Side-chain changes in a minibinder against a Runella protein

The target was a putative restriction endonuclease domain-containing protein from Runella, or possibly one domain of it: MVPAISSSFTSEEYLAFERASQQRHEFIYNTLIEMAGATLEHNRIVKNLFLLVGNYLRSSKSEVLGSDMRVFNPQNGSYFYPDIVISDGEAQTIENDNLTNPILVIEVASPSTAVFDKTDKFIAYRSIETLKEYVLVSTELPQMEVFRKNDKGDWSVETVHGLDKMALFQSVGVSVLLKDVFEKVF

The starting design was a 67-residue minibinder: NLERYTLVDGFVVDVPVAATPEALLRAFIQVLEELRRAGASPAALEQVRRIFLRRFARLAGDDSYDQ

Predicted structure:
């Protein structure tokens, strides 16, 4: 069992433990969260998105990275493993294993994580200065919620629902058809 | 088996020699809580943090703390 982490557990201590551990843990507002395995449907959606976004950005300087890429928010000391992350141009890292310049994060939500992903996790992400979009993809219905930061720094949400609908990830200029995102899922 | 350390303020701590990262994490949290309750100095608490950082690094194959 992973214990609750007190004020004495620093970023350096998290990283030392995390690099030694065989299990992955996110560290969000001083709380250590063990990552669970993903369902088949979760894997299908992640794969579909990776192909669609990756093909679109093949010749871009922005890098499309998977859940092995740890993302660091220096503003609040949080560490994440998003399902998909796109860097703001060339990836910038600390120690080659902590990405610091995400522009777009995509999380494929399960029923057990959906509330947290929309609330506390989103709040922990949005102080990353480079981040322009945060996308929640449902596993329960053919739907995406695209959270987007405007030029004034305010966040809004666009809900895209239906297999016949297109979602636009404005930060990277990528459009995806939900039918393709949810192929072999719905 | 345990490895014994005497801290700058005279407290003595025992750290497991062979442990998984999870066991070391539990030991680290427990030691810090016990020392705070007993009134250990900030310097002694910092020594404990460095001991455990060295141990985690060794488990990860990182020898940079071996001094």
């Amino acid at each position: 069992m992973v214990p609750a982490i007190s004020s004495s557990f620093t970023s350096e201590e998290y990283l030392a433990f995390e690099r030694a551990s065989q299990q992955r843990h996110e560290f969000i507002y001083n709380t250590l969260i063990e990552m669970a395995g993903a369902t088949l449907e979760h894997n299908r959606i992640v794969k579909n998105l990776f192909l669609l976004v990756g093909n679109y950005l093949r010749s871009s300087k922005s890098e499309v990275l998977g859940s092995d890429m740890r993302v660091f928010n220096p503003q609040n000391g949080s560490y994440f493993y998003p399902d998909i992350v796109i860097s703001d141009g060339e990836a910038q890292t600390i120690e080659n294993d902590n990405l610091t310049n995400p522009i777009l994060v995509i999380e494929v939500a399960s029923p057990s994580t959906a509330v947290f992903d929309k609330t506390d996790k989103f709040i922990a992400y949005r102080s990353i200065e480079t981040l322009k979009e945060y996308v929640l993809v449902s596993t329960e219905l053919p739907q995406m919620e695209v959270f987007r930061k405007n030029d004034k720094g305010d966040w809004s949400v666009e809900t895209v629902h239906g297999l016949d609908k297109m979602a636009l990830f404005q930060s990277v200029g990528v459009s995806v058809l939900l039918k393709d995102v949810f192929e072999k899922v719905f | 088996n345990l490895e014994r350390y005497t801290l700058v303020d005279g407290f003595v701590v025992d750290v497991p020699v062979a442990a998984t990262p999870e066991a070391l994490l539990r030991a680290f949290i427990q030691v810090l809580e016990e020392l705070r309750r007993a009134g250990a100095s900030p310097a002694a608490l910092e020594q404990v943090r460095r001991i455990f950082l060295r141990r985690f690094a060794r488990l990860a194959g990182d020898d940079s703390y071996d001094q």

The site ran from a target loop carrying S8 and F9, along a helix bearing E12, E13, A16, F17, R19 and A20, to S21 just beyond. It offered acidic side chains beside a hydrophobic patch, and the binder faced it with helices 1 and 2. All structures and binding effects here were computed, and none was measured. Each round altered the best design so far, called the parent.

Round 1. The change A60W replaced an alanine on binder helix 2 that rested against target R19 and A20. It was predicted to destabilize the complex severely. The variant could not be placed reliably on the target, probably because an indole ring needed far more room than a methyl group.

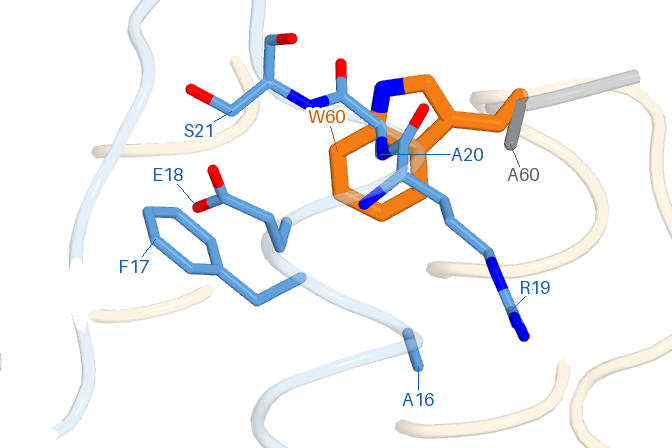
A60W laid onto the parent's pose near target R19 and A20, with the old side chain gray, the new one orange and target residues blue. Dashes in these pictures mark polar contacts in a single prediction; the description keeps to bonds found in a majority of the models.

Round 2. F28V and L32V came together on binder helix 1, where F28 lay against target F9 and E13, and L32 only grazed target S8. The modelled interaction got weaker, and no dependable pose emerged. Losing the large ring beside F9 was a plausible cause, although neither change was tested alone.

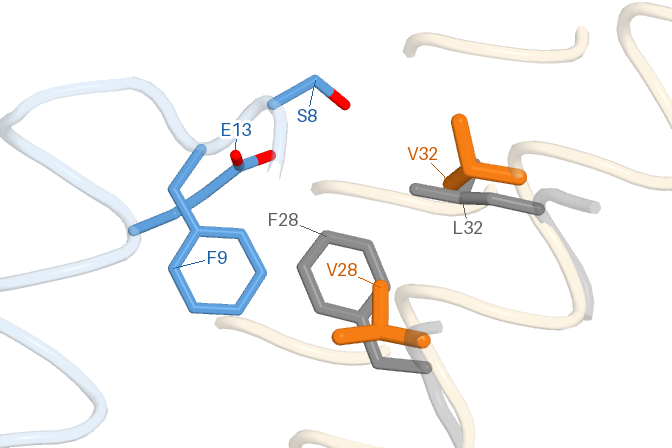
F28V and L32V beside target S8, F9 and E13.

Round 3. L25F enlarged a leucine on binder helix 1 that touched target P3, F9 and F17. This change was expected to hurt. The binder's placement became uncertain, so no contacts explained the result, but a rigid ring may have fitted this patch less well than leucine.

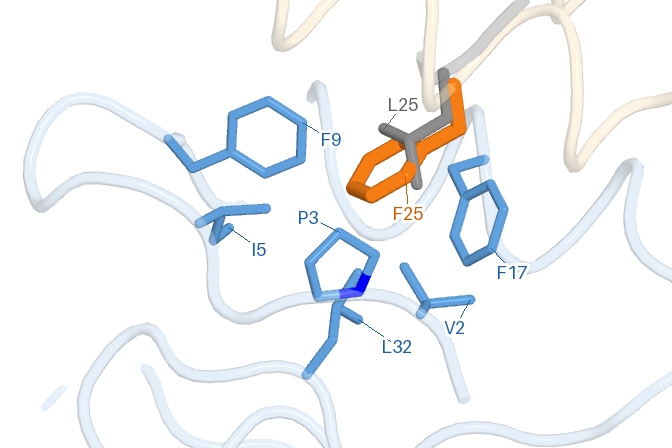
L25F among target P3, I5, F9, F17 and L32.

Round 4. R49I and L53K both altered binder helix 2. R49 had packed against target S8 and E13, with a hydrogen bond to the S8 backbone and a salt bridge to E13, while L53 lay across target E12 and E13. Together the changes made the modelled interaction much weaker, leaving no trustworthy pose. The loss of either the arginine's charge or the leucine's packing could have been responsible.

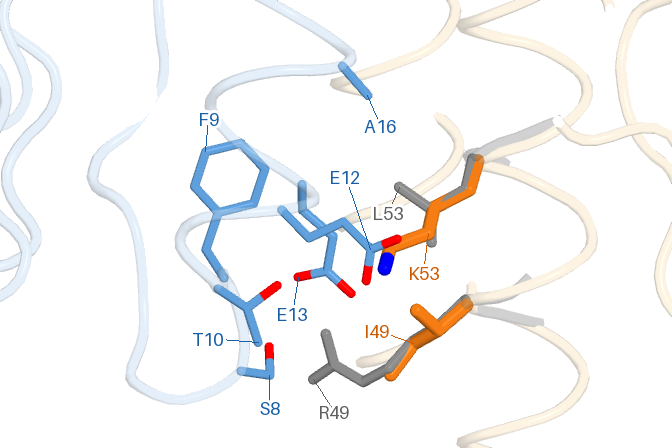
R49I and L53K laid onto the parent's pose near target S8, E12 and E13.

Round 5. F11I changed a residue on binder strand 2 with no lasting target contact, and E22Y replaced a helix 1 glutamate that hydrogen-bonded to target S21. The pair was predicted to stabilize the complex, and both were carried forward. I11 also lacked a persistent contact, whereas Y22 packed against target F17 and H25 and hydrogen-bonded to H25. Binder I29 now reached target F9, and binder R49 lost its bond to the S8 backbone. The added packing may have contributed, but neither change could be credited separately.

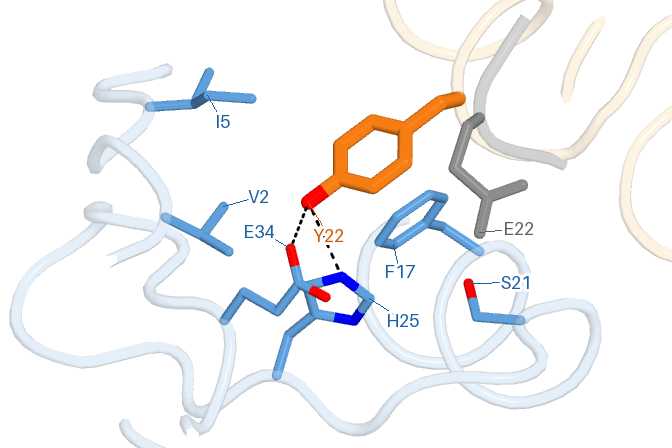
E22Y near target F17, S21 and H25.

Round 6. R49H put histidine in place of the binder arginine that still leaned on target E13 and formed a salt bridge with it. The change was expected to hurt badly. No convincing pose remained, and histidine, shorter and mostly uncharged, presumably could not maintain the bridge.

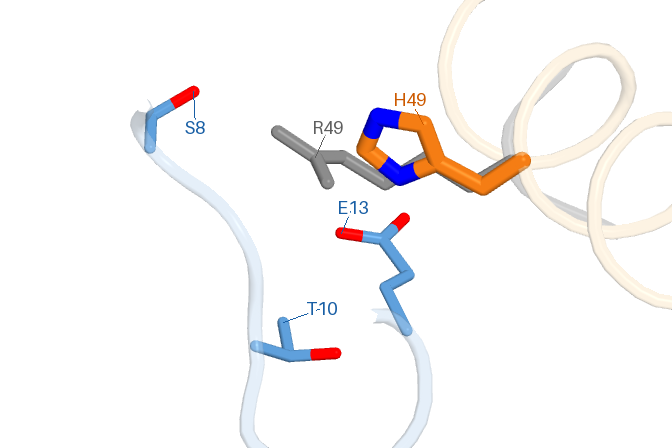
R49H beside target S8, T10 and E13.

Round 7. R49K exchanged the same arginine, the salt-bridge partner of target E13, for lysine. The prediction was a strongly destabilized complex. K49 still touched E13, but the salt bridge was gone. Positive charge alone thus seemed insufficient, and the position probably needed the reach and hydrogen-bonding geometry of arginine's guanidinium group.

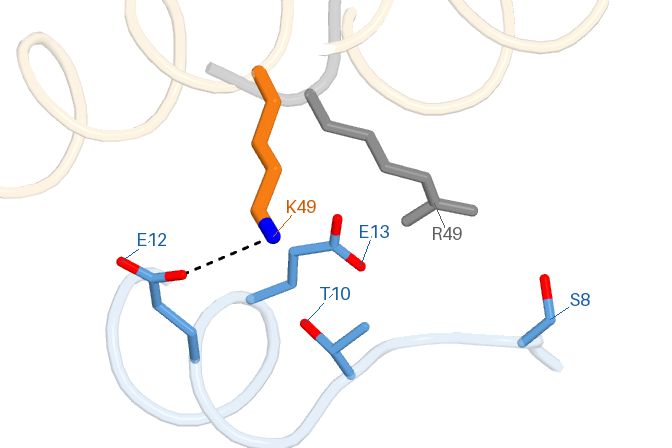
R49K beside target S8, T10, E12 and E13.

Round 8. F28R replaced the ring on binder helix 1 that lay against target F9 and E13. The modelled interaction got stronger, and this variant became the parent. R28 kept the contact with F9 and formed a salt bridge with E13, while F9 gained binder F56 as a neighbour and lost I29. Arginine likely suited this boundary because its long side chain could lie along the aromatic ring while its charged tip met the acid.

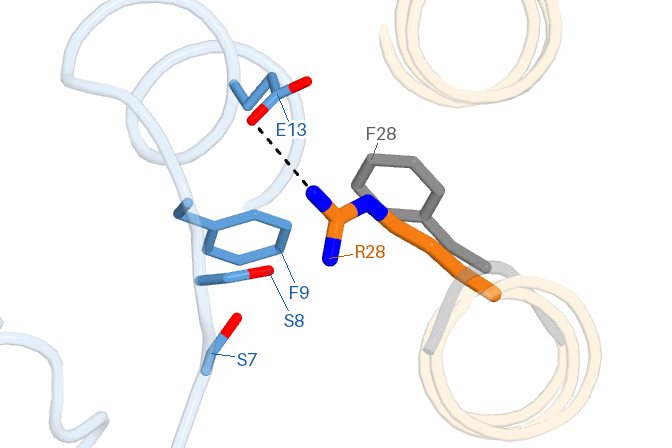
F28R near target S7, S8, F9 and E13.

Round 9. Y22E restored the binder's original glutamate, removing a tyrosine that packed against target F17 and H25 and hydrogen-bonded to the latter. The change was expected to help and was kept. E22 held no consistent target contact, so the contacts did not explain the gain. Tyrosine may have mattered differently once R28 was present, or the benefit in round 5 may have come from F11I.

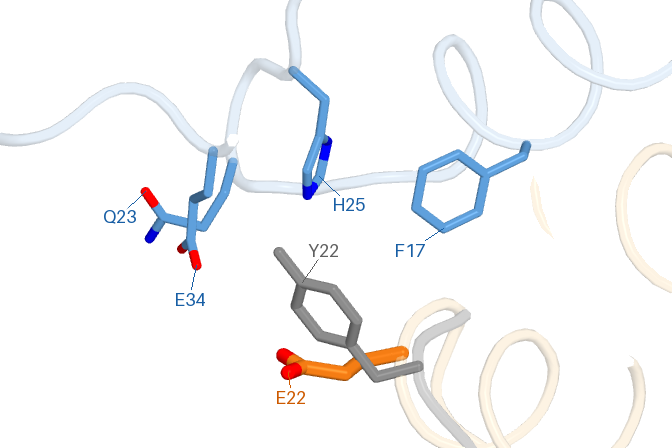
Y22E near target F17, Q23, H25 and E34.

Round 10. L25F was tried on the current parent, whose leucine nestled against target F9, F17 and L32. Here the modelled interaction weakened sharply. F25 kept those neighbours and added target I5, so lost contacts at this position were not the explanation. Taken with round 3, the result suggested that the patch favored leucine's size and shape over a bulkier ring.

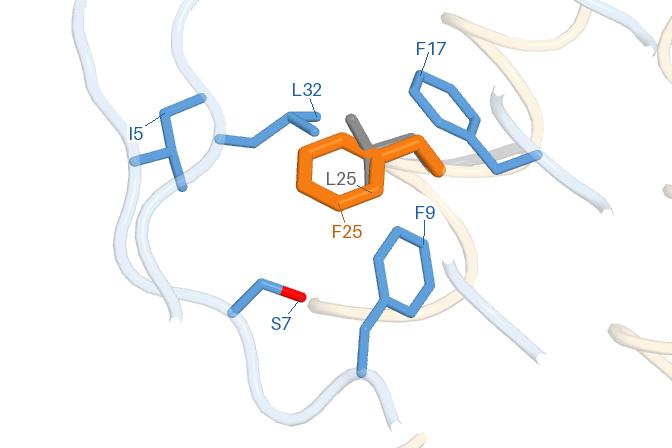
L25F among target I5, F9, F17 and L32.

Round 11. L53A shortened the leucine on binder helix 2 that lay across target E12 and E13. This was predicted to destabilize the complex greatly, and the binder found no well-defined position. Glutamates have nonpolar stems beneath their charged ends, and alanine was probably too short to cover them.

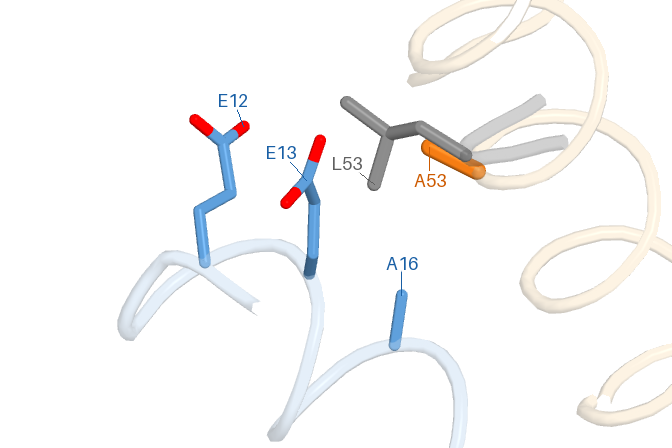
L53A facing target E12, E13 and A16.

Round 12. R28Y replaced the binder arginine that rested on target F9 and formed a salt bridge with E13. The modelled interaction became far weaker. Y28 touched both residues and hydrogen-bonded to E13, while binder R49 moved its salt bridge from E13 to E12. Binder E22 gained a hydrogen bond to target S21, binder I29 replaced F56 against F9, and binder L25 lost target L32. The new contacts apparently could not make up for leaving E13 without a charged partner.

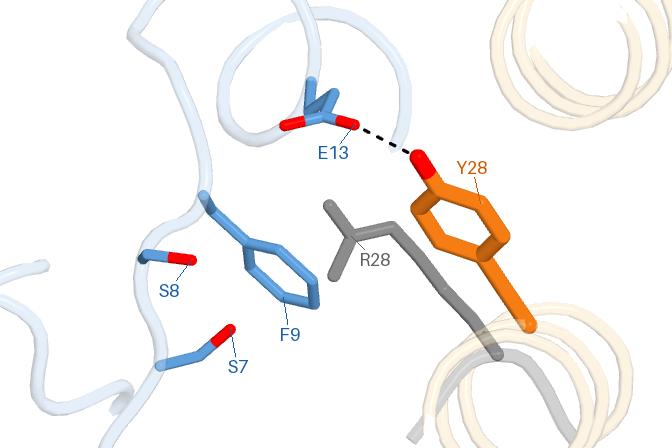
R28Y near target S7, S8, F9 and E13.

Round 13. L53R and A60D put charges on binder helix 2, where L53 met target E12 and E13, and A60 met target R19 and A20. The combination was expected to hurt a great deal, and it gave no reliable pose. Although each new charge looked complementary to the nearby target, one or both positions may have needed close nonpolar packing instead.

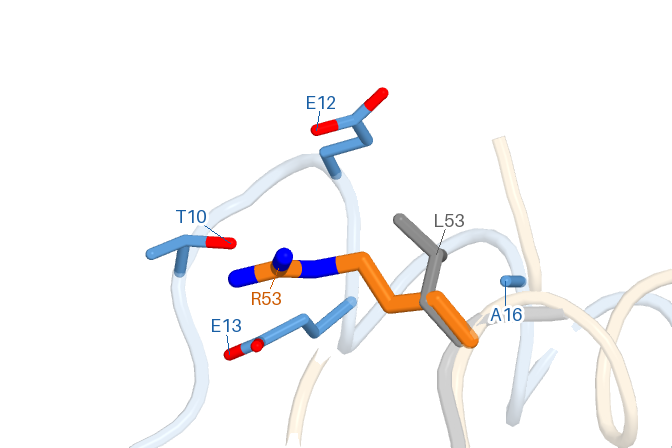
L53R laid onto the parent's pose near target E12, E13 and A16.

Round 14. A60V enlarged the binder alanine against target R19 and A20, while Y65I replaced a binder loop tyrosine that touched and hydrogen-bonded to target E12. A large destabilization was predicted, with the binder's placement unresolved. Valine may have crowded the target helix, and isoleucine had no hydroxyl to offer E12, but these effects could not be separated.

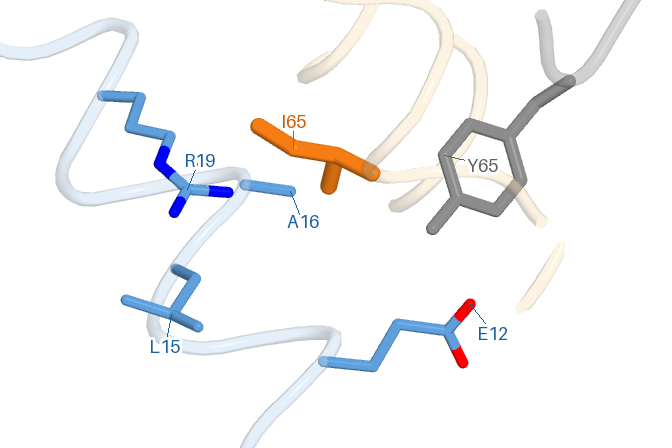
Y65I laid onto the parent's pose near target E12, L15, A16 and R19.

Round 15. F56M and A60L altered successive turns of binder helix 2, where F56 sat against target F9, A16 and F17, and A60 against target R19 and A20. The modelled interaction got much weaker, and no credible pose was found. Loss of the aromatic ring, extra bulk at position 60, or both could have accounted for this.

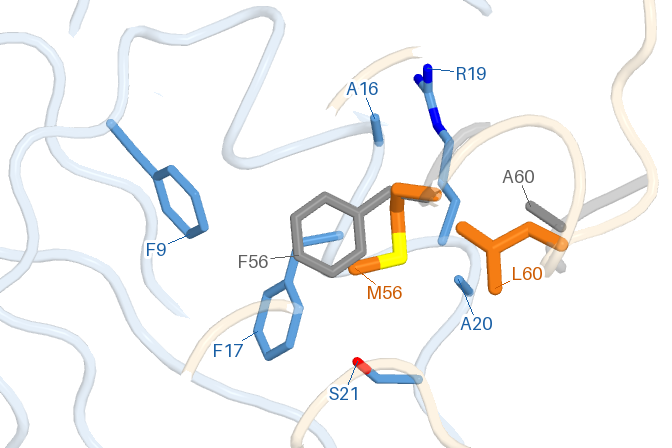
F56M and A60L laid onto the parent's pose near target F9, A16, F17, R19 and A20.

The best design overall came from round 9. It differed from the start by F11I and F28R, and was predicted to form a far more stable complex, with a confidently modelled interface.

Its sequence was: NLERYTLVDGIVVDVPVAATPEALLRARIQVLEELRRAGASPAALEQVRRIFLRRFARLAGDDSYDQ

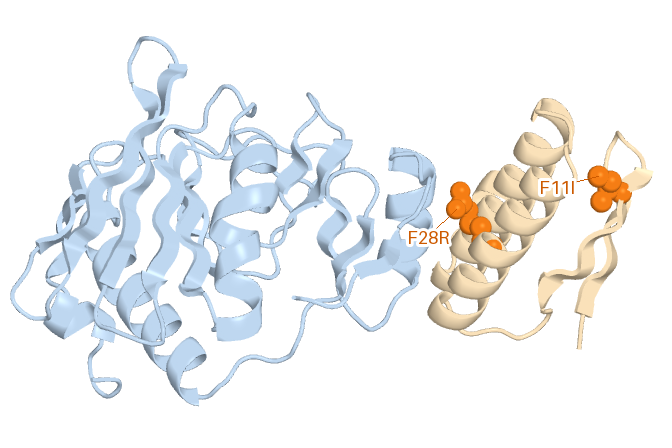
The whole final complex, with the target pale blue, the binder pale orange and the side chains changed by F11I and F28R as orange spheres.

For this target, the predictions favored a nonpolar core edged by partners for the exposed glutamates. Arginines at binder positions 28 and 49 formed salt bridges with target E13, with R28 also lying against F9 and R49 hydrogen-bonding to S8. Target E12 took a salt bridge from binder R50 and a hydrogen bond from Y65. In the core, binder L25 fitted against target F9, F17 and L32, binder L53 covered the glutamates, and the small binder A60 sat against target R19 and A20. Binder P21 and F56 completed the packing around target F17, though they, like R50 and Y65, were never varied alone. Positions 11 and 22 needed no steady target contact. The predictions argued against lysine or histidine at 49, tyrosine or phenylalanine in place of arginine at 28, phenylalanine at 25, a truncated side chain at 53, and added bulk at 60.